Biochemist: The target is a DUF664 domain-containing protein from Bacillales: MDVFVNQYDWIRRTRELLFRYCETMSQADYVKELEAFGGDSIRNLHVHVADCYRVWLGSRALGRSLPKITADSVNTVEEMRDIFRKTDDLLHEFLEEFKGKWEHTMHISFGEDDSAEISALWLYTHTVTHEFHHKGQIVKIGRQLGYIPLIRILSSLNEESAS

The starting minibinder is: QGFSRFARRNLRLFRVLDRPRRRIRRRAGGGDEALDNALVTAIPLIMRLAASIEDDDDFDAFVERLR

This is the structural model for those sequences.
Amino acid sequence: MDVFVNQYDWIRRTRELLFRYCETMSQADYVKELEAFGGDSIRNLHVHVADCYRVWLGSRALGRSLPKITADSVNTVEEMRDIFRKTDDLLHEFLEEFKGKWEHTMHISFGEDDSAEISALWLYTHTVTHEFHHKGQIVKIGRQLGYIPLIRILSSLNEESAS
Amino acid sequence: QGFSRFARRNLRLFRVLDRPRRRIRRRAGGGDEALDNALVTAIPLIMRLAASIEDDDDFDAFVERLR
Repeated sequence: MDVFVNQYDWIRRTRELLFRYCETMSQADYVKELEAFGGDSIRNLHVHVADCYRVWLGSRALGRSLPKITADSVNTVEEMRDIFRKTDDLLHEFLEEFKGKWEHTMHISFGEDDSAEISALWLYTHTVTHEFHHKGQIVKIGRQLGYIPLIRILSSLNEESAS
Repeated sequence: QGFSRFARRNLRLFRVLDRPRRRIRRRAGGGDEALDNALVTAIPLIMRLAASIEDDDDFDAFVERLR
């Protein structure tokens, strides 16, 4: 049994609840950039979450050459789901590559005099906590725009459990 | 992306949280997979809670209480 595969499956399920919350919003609100949040929109934060996985796990850990995601080319929740389906594949490749190697470190340079020895365990942990952090920001933006998230999310979760 | 404020805070916190796990593994000879899995799953939960701490002084205080 792979604890990380099970943990990531739960992360994907909660991400789906957040996608459903975002689908209650108008298209304009999904992409609306807010000065109170540094000019970010929910759409921009979703791309940022995907990029964290792509850069750290894909490029740094797996050595992949990944094309840049232009945030303004992703305008609907369904398009964002497509981005995350590809990100899920990348995450699963990472988990398979580093199975049994979680304590092994990689030297990662971030530019001039900024480098560290980074374990595969940290890479996984950082990327999933980064997603949870920005999930909070997305909900905060949604509340500021007038969307109430908890009742909607709980209803969707109960419906999936009945299946 | 580079070594952001979020990533630096996460690395510092991770090193504090992972130290007791690594110590337990060394003493047990690396043989208790169930305990190791439980500790590995707890680290992201604690780091997720710490991610809600916006003030750097409050974050530093939180990390120091875990030492």

Structural biologist: Every structure and every effect on binding here is computed, reflecting a prediction model's judgment of the interface rather than a measurement.

Biochemist: What does N10W do to the binder?

Structural biologist: It is predicted to be harmful. Binder Asn10, on the first helix, hydrogen-bonds to target His126 and Thr129. With tryptophan the model finds no reliable pose, perhaps because the large ring cannot fit where a small amide does.

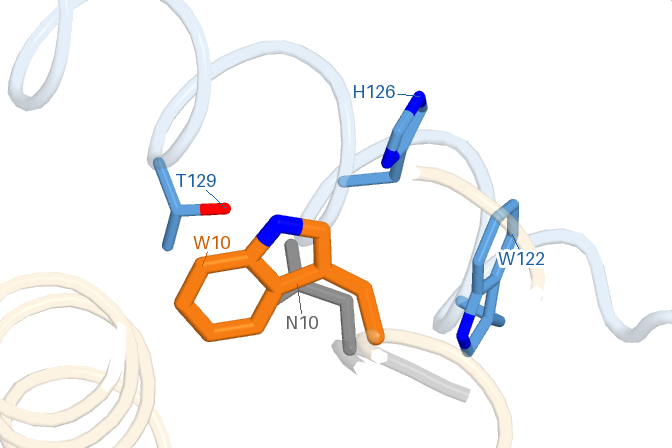
N10W beside target Trp122, His126 and Thr129, with the old side chain gray, the new one orange and target residues blue. Only one of the repeated predictions is pictured each time, with dashes for its possible hydrogen bonds; the text goes by what most predictions agree on, which may be fewer bonds.

Biochemist: What about Q1V/F6M/L11F?

Structural biologist: This mutant is less likely to bind, by the model, and its placement is uncertain. In the parent, Gln1 has no lasting contact, Phe6 rests against target His126, Thr129, His130 and His133, and Leu11 against target Ile118 and Trp122. Two packing residues change shape together, so neither can be singled out.

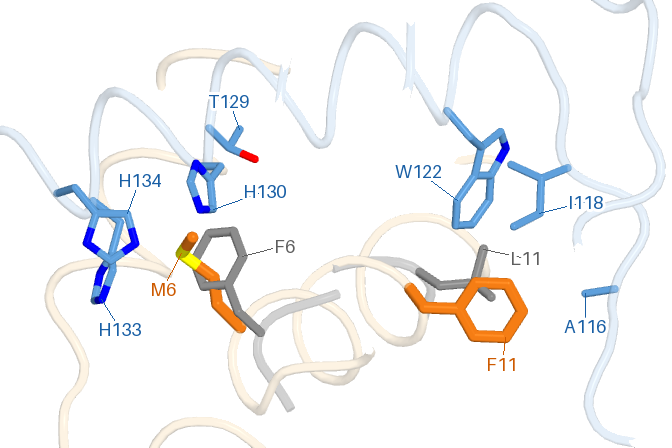
F6M and L11F near target Ile118, Trp122, His130 and His133.

Biochemist: And F6V/F14L/R21Q?

Structural biologist: The combination is predicted to be harmful, with no dependable pose. It removes the Phe6 ring, the Phe14 ring that lies on target Leu121, Trp122 and Thr125, and the charge behind Arg21's salt bridge to target Glu103. Any of these could matter.

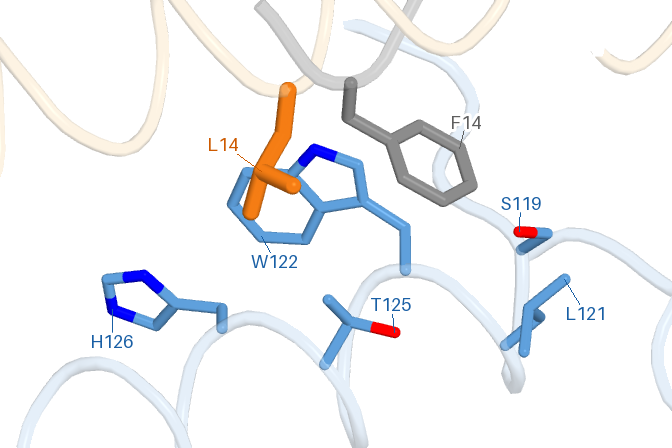
F14L near target Leu121, Trp122 and Thr125.

Biochemist: How does R15A fare?

Structural biologist: It is predicted to be harmless, with no real gain, so the parent stays. Arg15 only grazes target Glu117, and alanine makes no stable contact. Meanwhile, binder Asn10 gains a backbone hydrogen bond with target Trp122, and binder Arg25 pairs with target Glu103.

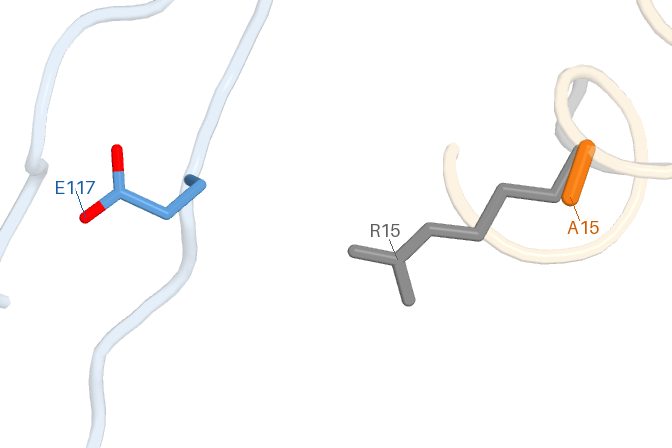
R15A near target Glu117.

Biochemist: What about reversing a charge with R8D?

Structural biologist: By the model, that makes binding less likely. Binder Arg8 forms a salt bridge with target Asp114, whereas aspartate would presumably repel it. The mutant has no convincing pose.

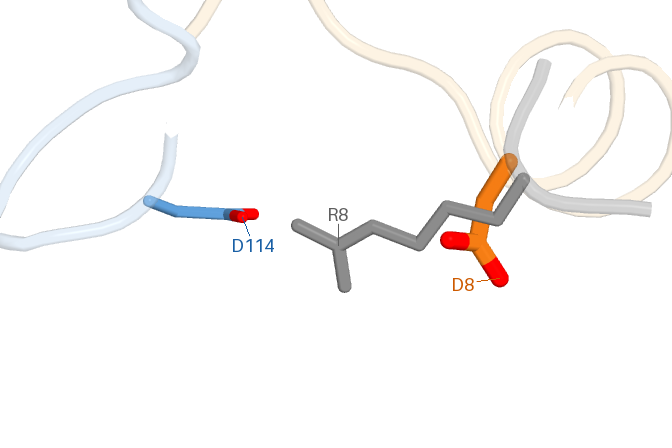
R8D near target Asp114.

Biochemist: What happens with R48I, on the second helix?

Structural biologist: It is predicted to be helpful and becomes the parent. Arg48 leans on target Phe132; isoleucine keeps that contact and adds target Thr129. A compact hydrophobic side chain probably suits this uncharged patch better than a long, charged one. Binder Thr41 also gains a hydrogen bond to target Gln7.

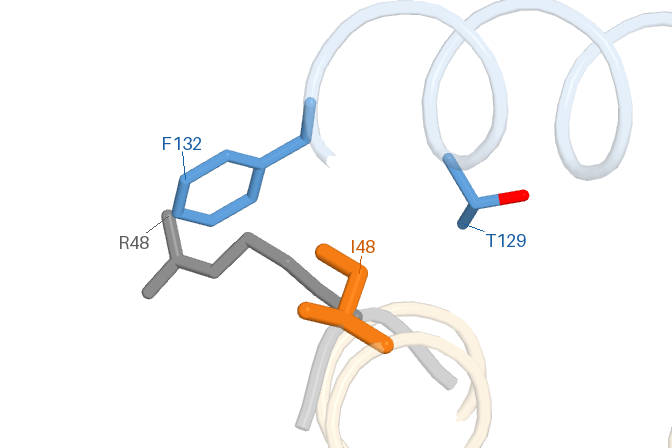
R48I near target Thr129 and Phe132.

Biochemist: And F6E/A7I/R15S?

Structural biologist: That mutant is far less likely to bind, by the model, which cannot place it reliably. Glutamate replaces the ring lying among the target's histidines, isoleucine adds bulk where Ala7 skims target Trp56, Trp122 and His126, and serine replaces an arginine that now bonds to the backbone of target Glu117. Their effects cannot be separated.

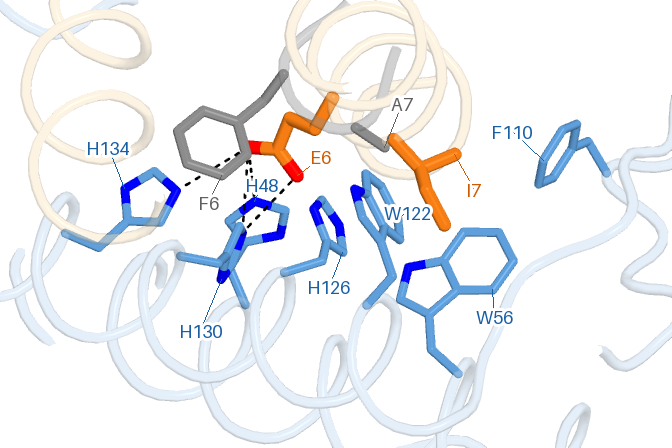
F6E and A7I near target Trp56, Trp122, His126 and His130.

Biochemist: What does T41V do?

Structural biologist: The replacement is predicted to be harmless but no improvement, so Thr41 stays. Valine gives up the hydrogen bond to target Gln7 and only brushes that residue and target Val3, while binder Val40 loses target Leu121. The bond appears dispensable.

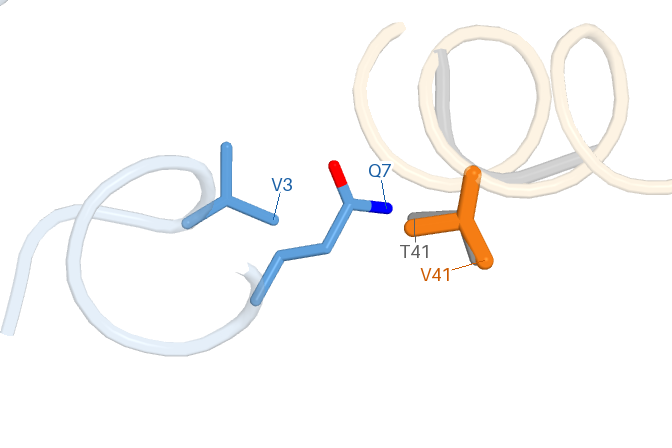
T41V near target Val3 and Gln7.

Biochemist: How about F14M?

Structural biologist: Binding becomes less likely, by the model, and the pose is uncertain. Methionine is hydrophobic too, but its flexible chain may be a poor substitute for a flat ring against target Leu121, Trp122 and Thr125.

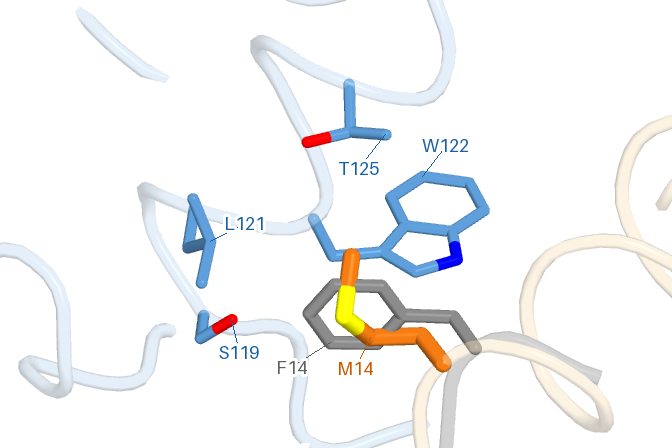
F14M near target Leu121, Trp122 and Thr125.

Biochemist: And R27A/P44L?

Structural biologist: The pair is predicted to be very helpful, giving a new parent. Position 27 makes no lasting contact either way. Pro44 touches target Thr125, while leucine also reaches target Gln7 and Val128. Leucine plausibly fills that space and regularizes the second helix, though it is not tested alone. Elsewhere, binder Ala51 gains a backbone hydrogen bond with target His133, binder Asp18 no longer sits close to the like-charged target Glu103, and Phe14 loses target Thr125.

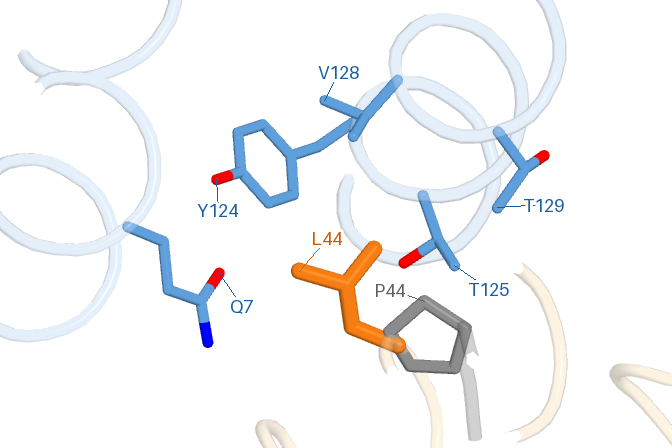
P44L near target Gln7, Thr125 and Val128.

Biochemist: What about F3Q/F14Y/P20L?

Structural biologist: This mutant is more likely to bind, by the model, and takes over as parent. Phe3 lies on target Phe110, whereas glutamine settles against target His48 and Cys52. Tyr14 keeps the ring contacts with target Leu121 and Trp122 and adds a hydrogen bond to target Ser119. Position 20 stays off the interface. Binder Ala7 now nestles against target Trp56 and Phe110, and Arg8 bonds to the backbone of target Ser115. No single replacement can take the credit.

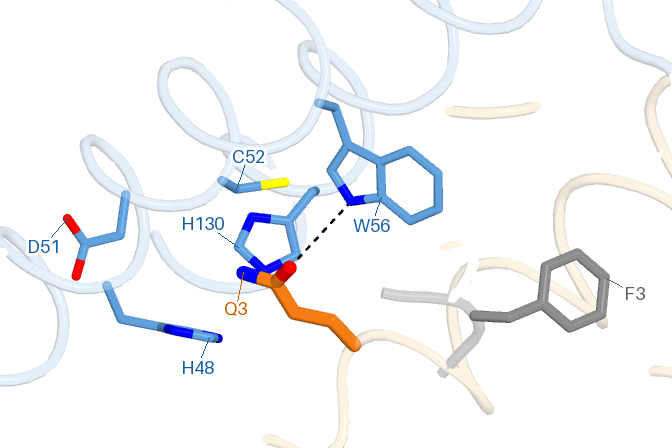
F3Q near target His48, Cys52 and Trp56, with the old binder laid onto the new pose.

Biochemist: What does A7I do alone?

Structural biologist: It is predicted to be harmful. Isoleucine keeps alanine's partners, target Trp56, Phe110 and Trp122, and adds target His126. However, binder Arg8 and Arg15 lose their hydrogen bonds to the target backbone at Ser115 and Glu117. The extra bulk may nudge the first helix out of position.

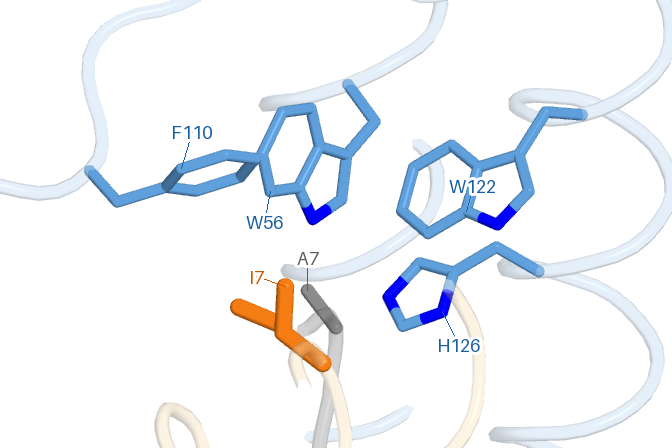
A7I among target Trp56, Phe110, Trp122 and His126.

Biochemist: And F6T?

Structural biologist: The model makes this mutant less likely to bind. Phenylalanine spans target His126, Thr129, His130 and His133, but threonine just grazes His126, apparently too small to cover the patch. A new hydrogen bond from binder Ser4 to target Asp114 does not compensate.

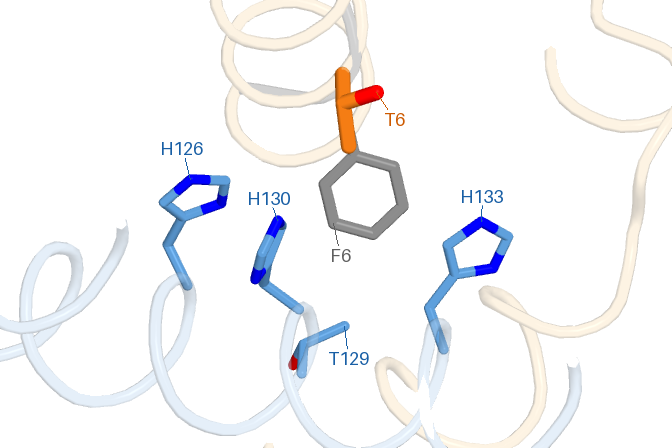
F6T near target His126, Thr129, His130 and His133.

Biochemist: How does A7V fare?

Structural biologist: Valine is also predicted to be harmful. Like isoleucine, it adds target His126 to alanine's contacts while the same hydrogen bonds from binder Arg8 and Arg15 disappear. Even a small branched side chain seems to crowd this aromatic pocket.

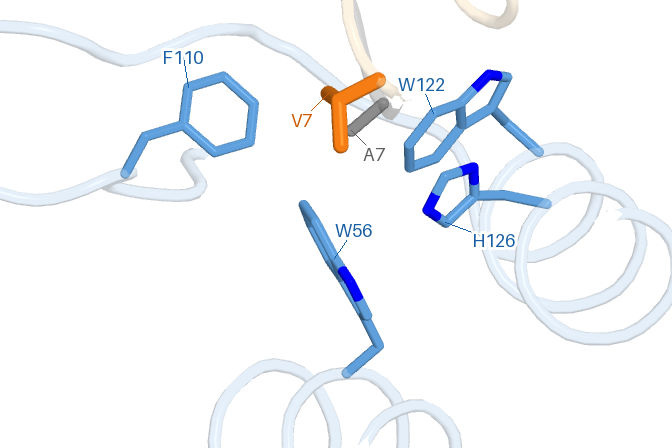
A7V among target Trp56, Phe110, Trp122 and His126.

Biochemist: What about L11I/N37K/A51G?

Structural biologist: Together they are predicted to be very harmful. Ile11 still meets target Phe110, Ile118 and Trp122, and Lys37 adds target Met1 to asparagine's contact with target Val3. Gly51 keeps the backbone bond with target His133 but no longer packs against it. Binder Ala7 loses target Trp56 and Phe110, and Arg8 its bond to target Ser115. The first helix may shift and glycine may loosen the second, but the cause is unresolved.

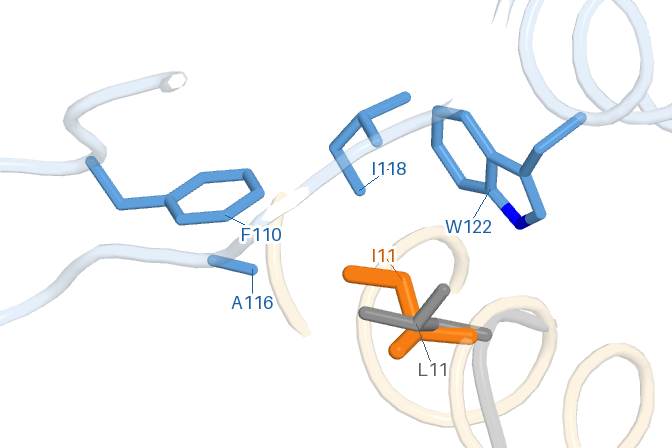
L11I near target Phe110, Ile118 and Trp122.

Biochemist: And A7G/D18Y/I43P?

Structural biologist: By the model, binding is far less likely, and no trustworthy pose emerges. Glycine removes Ala7's methyl from the aromatic pocket. Binder Asp18 and Ile43 only skim target Leu121 and Thr125, respectively. Glycine and proline both tend to destabilize helices, so the damage could lie in the binder's own fold.

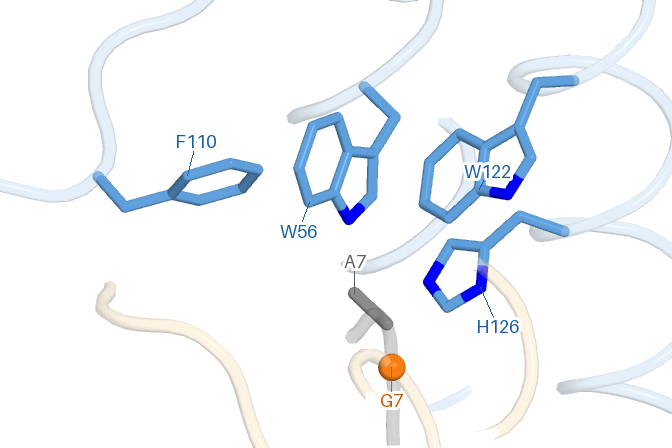
A7G among target Trp56, Phe110, Trp122 and His126.

Biochemist: What does E33D do?

Structural biologist: It is predicted to be harmless, leaving the parent in place. Binder Glu33 hardly reaches target Met1, and the shorter aspartate makes no regular contact, so little is at stake.

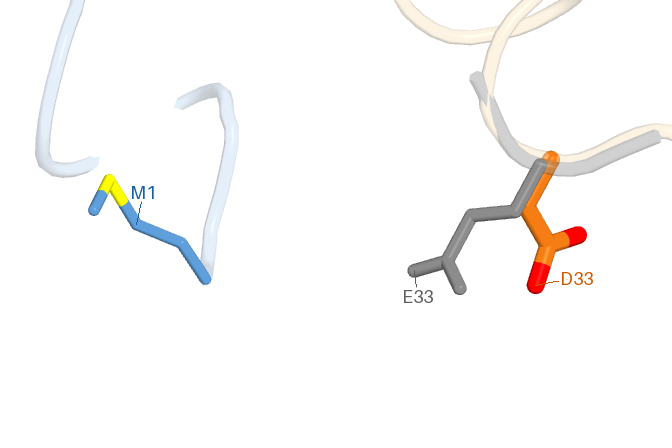
E33D near target Met1.

Biochemist: How about Y14F/V40E/I48L?

Structural biologist: This mutant is much less likely to bind, by the model. Phe14 keeps target Leu121 and Trp122 but cannot hydrogen-bond to target Ser119. Glu40 takes over valine's contacts with target Phe4 and Leu121, putting a charge against hydrophobic groups, which is probably costly. Leu48 retains target Phe132 but trades target Trp10, which isoleucine touches in this parent, for Thr129. Arg8 and Arg15 also lose their bonds to the target backbone. The blame cannot be divided.

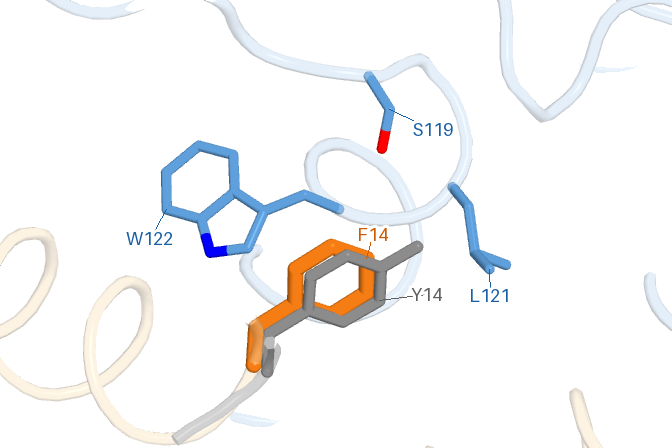
Y14F near target Ser119, Leu121 and Trp122.

Biochemist: And A7E/I43F?

Structural biologist: These replacements are predicted to be harmful. Glu7 loses the target's aromatic pocket and rests on target His126, while Phe43 loses isoleucine's light touch on target Thr125. Binder Arg8 gives up its salt bridge to target Asp114, and both arginines' bonds to the target backbone vanish. A larger, charged residue probably suits the pocket poorly, though it is not tested alone.

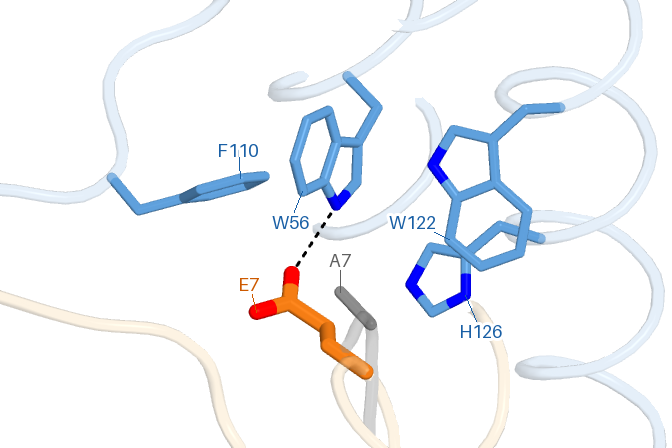
A7E near target Trp56, Phe110, Trp122 and His126.

Biochemist: Which design comes out best overall?

Structural biologist: The one carrying F3Q/F14Y/P20L/R27A/P44L/R48I. By the model, it is far more likely to bind than the start, and its interface is confidently predicted.

Its sequence is: QGQSRFARRNLRLYRVLDRLRRRIRRAAGGGDEALDNALVTAILLIMILAASIEDDDDFDAFVERLR

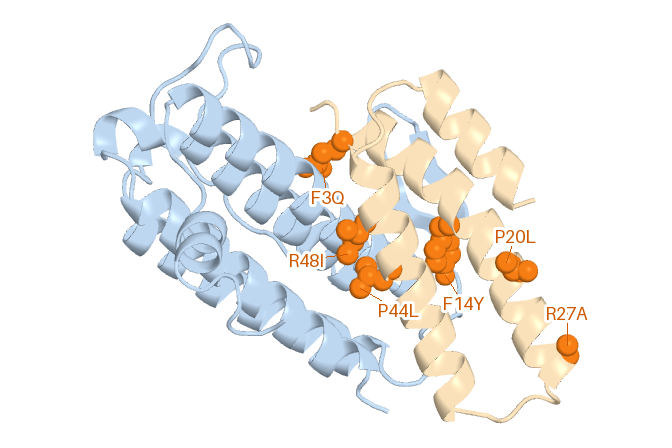
The final complex, with the target pale blue, the binder pale orange and side chains that differ from the start as orange spheres.

Biochemist: So what does this target want from a binder?

Structural biologist: On the binder's first helix, the predictions favor phenylalanine at 6 over the target's histidine cluster, a small alanine at 7 against target Trp56, Phe110 and Trp122, and asparagine at 10 bonding to target His126. They favor a ring at 14 against target Leu121 and Trp122, with tyrosine also reaching target Ser119. Leu11 and Gln3 add packing, though neither is tested alone. Positive charges suit the target's acids: Arg8 pairs with target Asp114, and Arg21, Arg22 and Arg25 with target Glu103.

On the second helix, they favor aliphatic side chains: Val40 against target Phe4 and Leu121, Leu44 against target Thr125 and Val128, and Ile48 against target Trp10 and Phe132. Positions 33 and 41 tolerate conservative replacements.

They argue against bulk at 7 or 10, losing the rings at 6 or 14, and an acid at 8. Less certainly, they disfavor charges on hydrophobic patches and glycine or proline within the helices.